The target was an FeS cluster biogenesis domain-containing protein from Listeriaceae.

Target sequence: MNLTFTPAAIRRIELLRGYLPGRLHLDYSTEGCVCENSGIFRLRLVTEPTSEDIEFTSNLGPILIKKWTAVFLEEALTIDFNPKTTALILKSTGQYYNQNLLFADTAGNFIYPNIT

Starting minibinder sequence: MSEFEVYKKVMAVVRSNLSEEEKVARLREVRREIRDDPFLQRALERFLKRAAKIYSPRYLRIYERVMQ

All structures and binding effects described here were predicted by computation, not measured in a laboratory.

The first design made the substitution F47V in the binder's third helix, where F47 rested against target V71 and F72. The predicted effect was negative, and the starting sequence remained the current lead. The model could not place the variant reliably. Valine was probably too short to reach this hydrophobic pair.

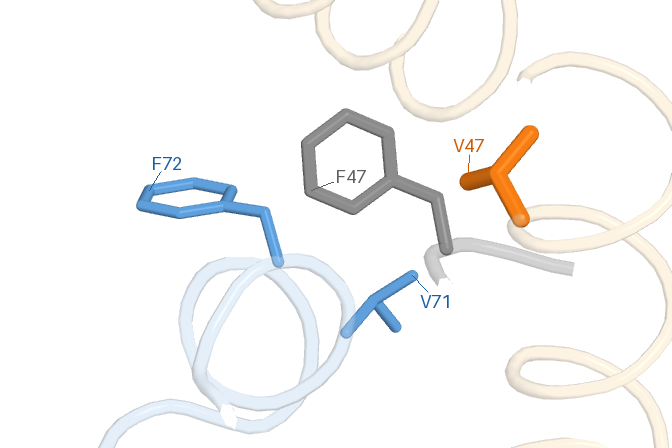
F47V beside target V71 and F72, with the old side chain in gray, the new one in orange and target residues in blue. In every panel, a dashed line is a polar contact in that particular model; some don't hold up in repeat predictions, and the text doesn't count them.

R32Q changed a second-helix arginine that had no consistent contact with the target. The modelled interaction was essentially unchanged, and the substitution was not kept. Glutamine made no lasting contact either, suggesting that the position lay outside the interface.

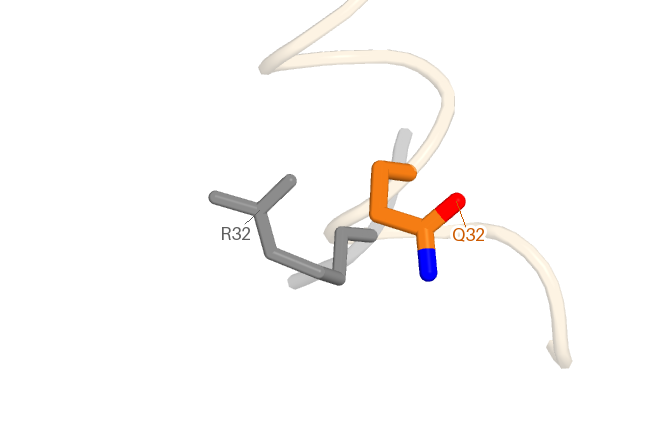
R32Q, with no target residue near enough to be drawn.

F4N and R50F came together. F4, in the first helix, touched target Y28 and F72. R50, in the third, lay against target M1 and V71, hydrogen-bonded to the backbone of A70 and L73, and formed a salt bridge with E75. By the model, this design was less likely to bind. It had no dependable bound arrangement, and losing either the ring at 4 or the polar bonds at 50 could have been responsible.

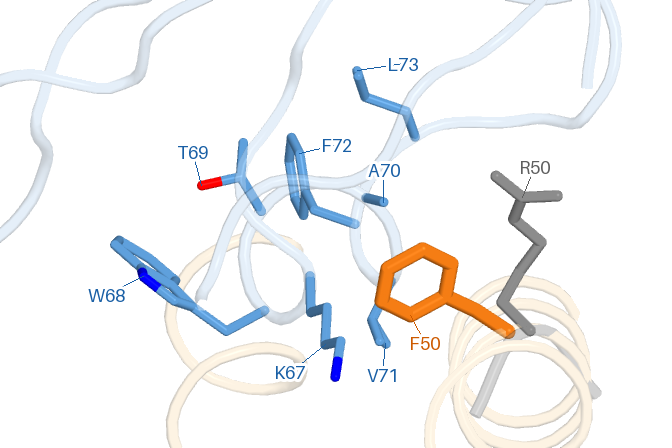
R50F, laid onto the earlier design's pose, with target residues K67 through L73.

F4W and F47Y altered the binder phenylalanines that met target F72, along with Y28 and V71 respectively. The modelled interaction got weaker. The binder's placement was uncertain, leaving no contacts to explain why. Both residues stayed aromatic, so extra bulk or a poorly accommodated hydroxyl may have mattered.

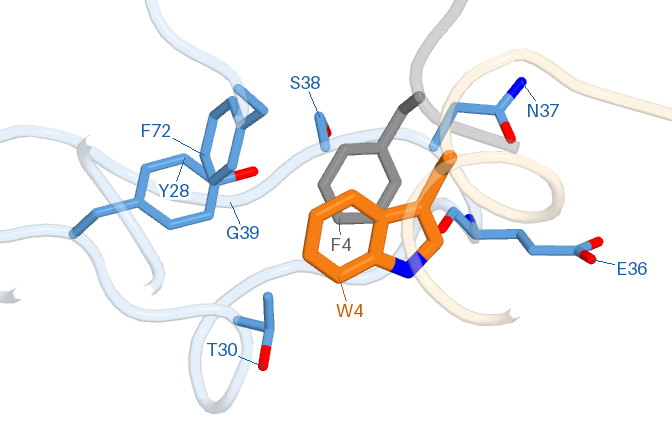
F4W among target residues including Y28, N37, S38 and F72.

R50I and K53I replaced the third-helix residues that formed salt bridges with target E75. The pair had a negative predicted effect, and no reliable complex emerged. An isoleucine side chain can neither pair with a charge nor donate hydrogen bonds, which may have hurt at either position.

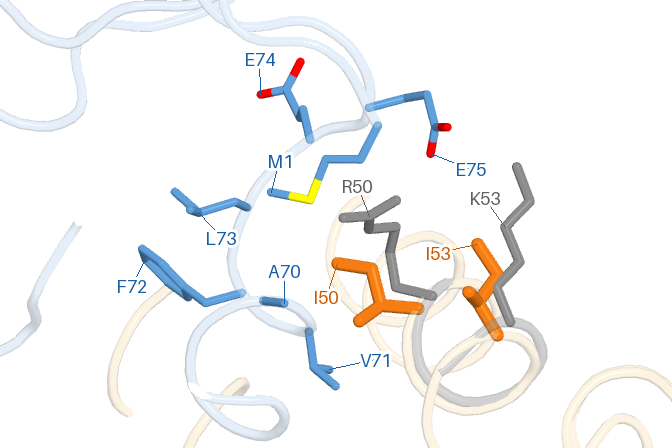
R50I and K53I, laid onto the earlier design's pose, near target M1 and A70 through E75.

F4K and R50H removed the ring touching target Y28 and F72 and the arginine bonded to target A70, L73 and E75. Binding became less likely, by the model, which settled on no clear placement. Lysine may have been a poor partner for the aromatic patch, or histidine may have missed the backbone bonds.

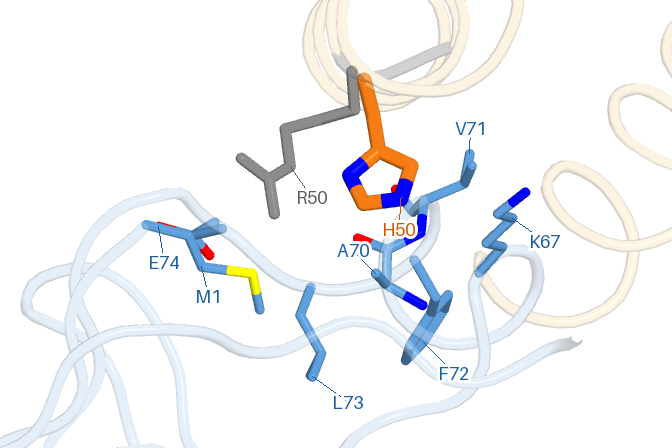
R50H, laid onto the earlier design's pose, near target A70, V71, L73 and their neighbours.

E3P and R46F changed a first-helix glutamate lying against target F72 and a third-helix arginine lying against target E74. The predicted effect was negative, with no trustworthy bound structure. Proline could have disturbed the start of the helix, while phenylalanine removed a positive charge beside an acidic residue.

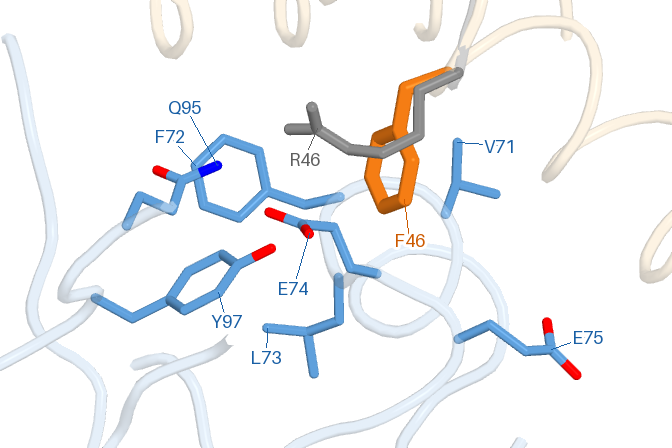
R46F, laid onto the earlier design's pose, near target V71 through E75, Q95 and Y97.

R50N, again made on the starting sequence, replaced the arginine that reached target M1, V71, E75 and the backbone of A70 and L73. The modelled interaction got much stronger, and this design became the current lead. N50 gave up the salt bridge but still touched target V71 and hydrogen-bonded to the backbone of V71 and L73. Binder R46 also gained a bond to the backbone of target F72. The short amide probably let the helix sit more snugly along this stretch.

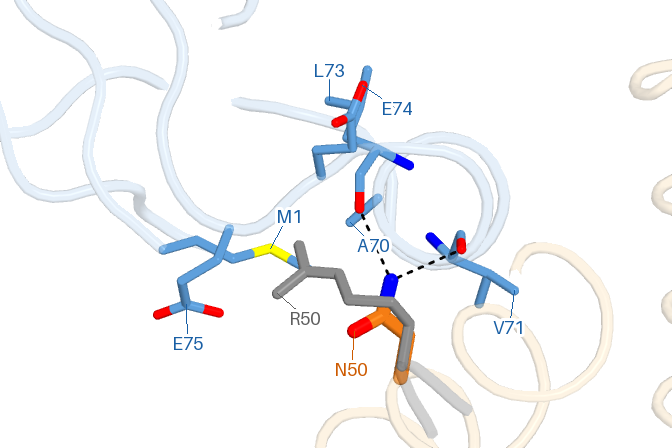
R50N with target M1, A70, V71, L73, E74 and E75.

R46N shortened the binder residue that now bonded to the backbone of target F72 and leaned on E74. The predicted effect was strongly negative. N46 had no consistent target contact, and binder E3 lost a hydrogen bond to target Q95. Unlike position 50, this site seemed to need a long reach.

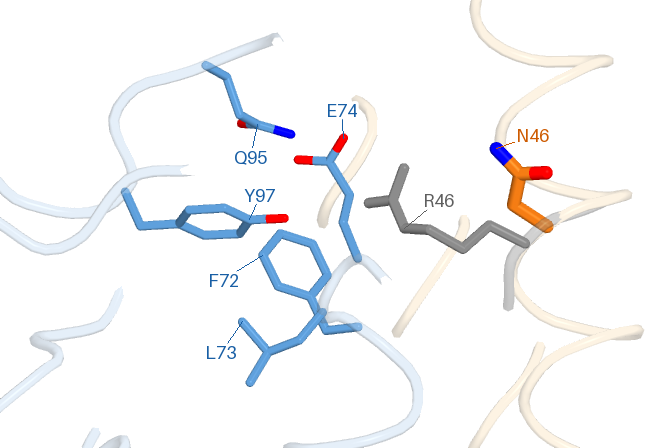
R46N with target F72, L73, E74, Q95 and Y97.

E3Q removed the charge from the binder glutamate that touched target F72 and hydrogen-bonded to Q95. The design was more likely to bind, by the model, and became the current lead, carrying E3Q and R50N. Q3 made the same contacts, so these did not explain the gain. A neutral amide may have been easier to bury beside an aromatic ring.

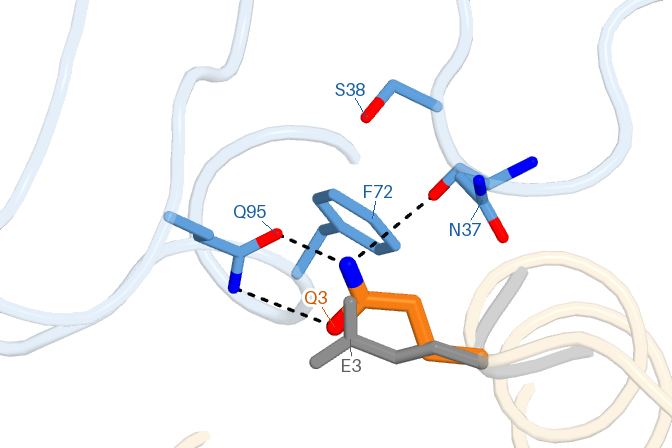
E3Q with target N37, S38, F72 and Q95.

Y7W and F47M changed binder residues that both touched target V71 and F72, with Y7, in the first helix, also hydrogen-bonding to the backbone of target W68. The predicted effect was positive, and both substitutions joined the current lead. W7 kept the backbone bond and lay against target Y28, W68, T69 and F72, while M47 retained the contacts of F47. Binder Y55 stopped packing against target W68. The broader indole ring plausibly covered the aromatic patch better, although this design alone could not apportion the credit.

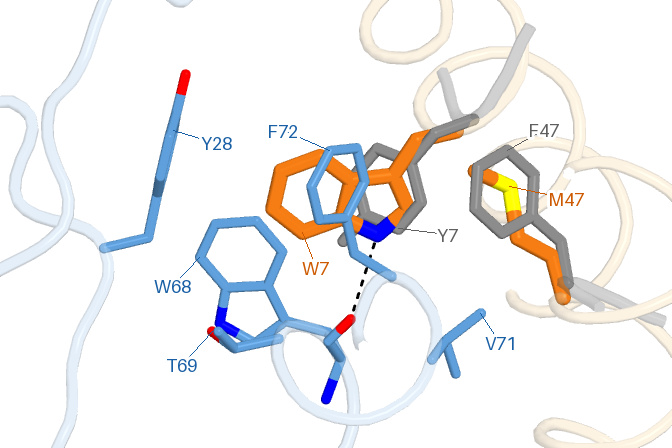
Y7W and F47M with target Y28, W68, T69, V71 and F72.

N50Q lengthened the binder amide that, in the current lead, bonded to the backbone of target A70, V71 and L73. The modelled interaction weakened. Q50 still touched V71 and bonded to A70 and L73, but lost the bond to V71. The extra methylene probably pushed the amide out of its best position.

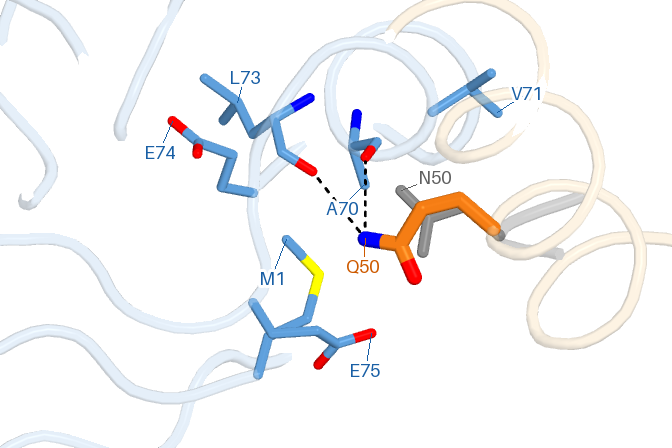
N50Q with target M1, A70, V71, L73, E74 and E75.

R46E and M47L replaced the arginine that met target E74 and the F72 backbone, and the methionine on target V71 and F72. By the model, the design was far less likely to bind, and it could not be placed with confidence. Repulsion between the new glutamate and target E74 was a plausible cause, though leucine's branched shape may also have contributed.

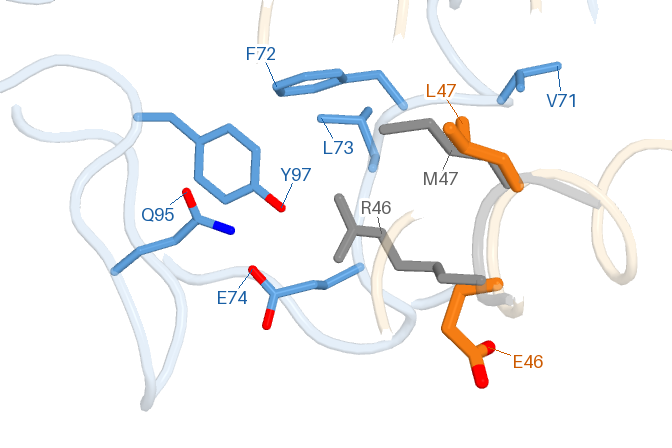
R46E and M47L, laid onto the earlier design's pose, near target V71 through E74, Q95 and Y97.

W7L removed the indole that spanned target Y28, W68, T69 and F72 and bonded to the W68 backbone. Its predicted effect was negative. L7 touched target W68, V71 and F72 without the hydrogen bond, and binder F4 traded target F72 for N37 and S38. Hydrophobicity alone apparently replaced only part of what tryptophan supplied.

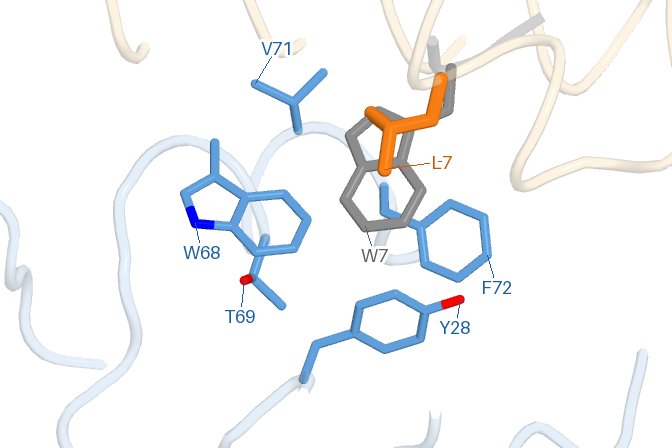
W7L with target Y28, W68, T69, V71 and F72.

W7Y and N50R restored starting residues in place of the tryptophan on the target's aromatic patch and the asparagine bonded to target A70, V71 and L73. The modelled interaction got much weaker. Y7 kept the bond to target W68 but missed T69, while R50 paired with target E75 and lacked the V71 bond. Binder K53 lost its salt bridge to E75, and binder I54 lost contact with V71. Both helices may have fitted less well.

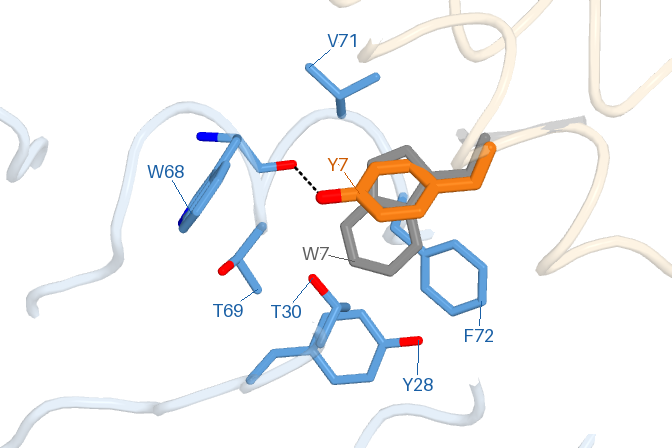
W7Y with target Y28, T30, W68, T69, V71 and F72.

N50R alone replaced the same backbone-bonding asparagine while leaving binder W7 in place. The design was less likely to bind, by the model. R50 again paired with target E75 and lacked the V71 bond, and binder K53 and I54 lost the same contacts, suggesting that arginine displaced its neighbours. The loss was smaller than with W7Y included, which pointed to a real advantage for tryptophan over tyrosine in these predictions.

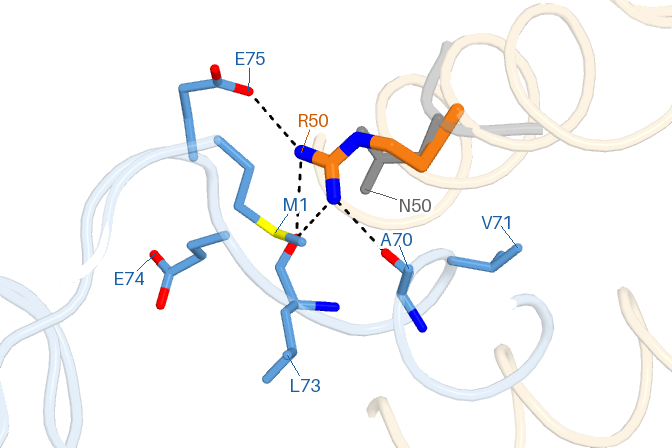
N50R with target M1, A70, V71, L73, E74 and E75.

W7V put a small branched residue where the binder's tryptophan met target Y28, W68, T69 and F72. The predicted effect was large and negative. V7 reached only F72, with which binder Q3 and F4 both lost contact. New contacts from binder F4 to target N37 and S38, and from binder N50 to target M1, did not compensate. Valine probably left too large a gap for the first helix to stay well seated.

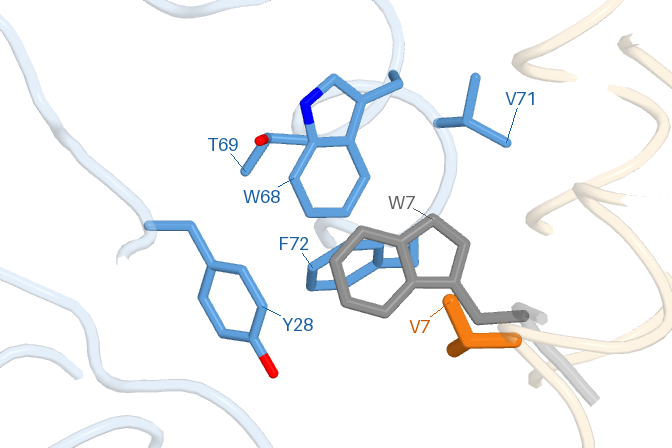
W7V with target Y28, W68, T69, V71 and F72.

The best design overall carried E3Q, Y7W, F47M and R50N. By the model, it was far more likely to bind than the start, and its interface was predicted with confidence.

Final sequence: MSQFEVWKKVMAVVRSNLSEEEKVARLREVRREIRDDPFLQRALERMLKNAAKIYSPRYLRIYERVMQ

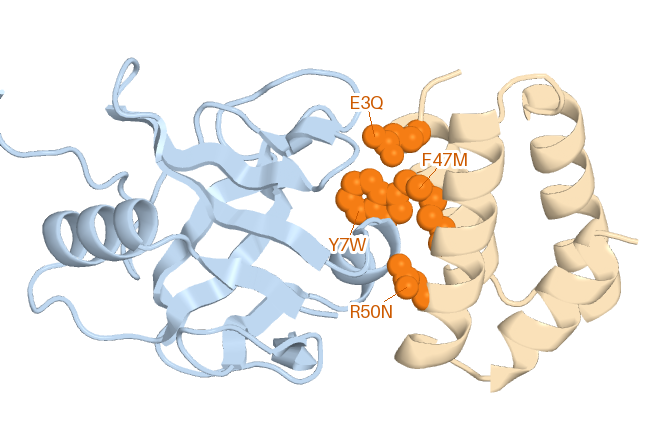
The whole final complex, with the target in pale blue, the binder in pale orange and side chains that differ from the start as orange spheres.

The predictions favored a binder whose first and third helices covered target W68, V71 and F72 with hydrophobic side chains while hydrogen-bonding to the nearby backbone. On the binder, that meant a large aromatic donor, tryptophan, at 7, a short amide, asparagine, at 50, a long positive arginine at 46 and a neutral glutamine at 3. Position 47 accepted methionine or phenylalanine. Phenylalanine stayed at 4, though it was only changed alongside other residues. Binder M11, I54 and Y55 added packing, and binder K8 and K53 formed salt bridges with target E36 and E75, but none was tested alone.

The predictions disfavored smaller aliphatic residues at 7, valine at 47, asparagine at 46 and probably a negative charge there too. At 50 they disfavored the longer glutamine and arginine, even though arginine offered a salt bridge.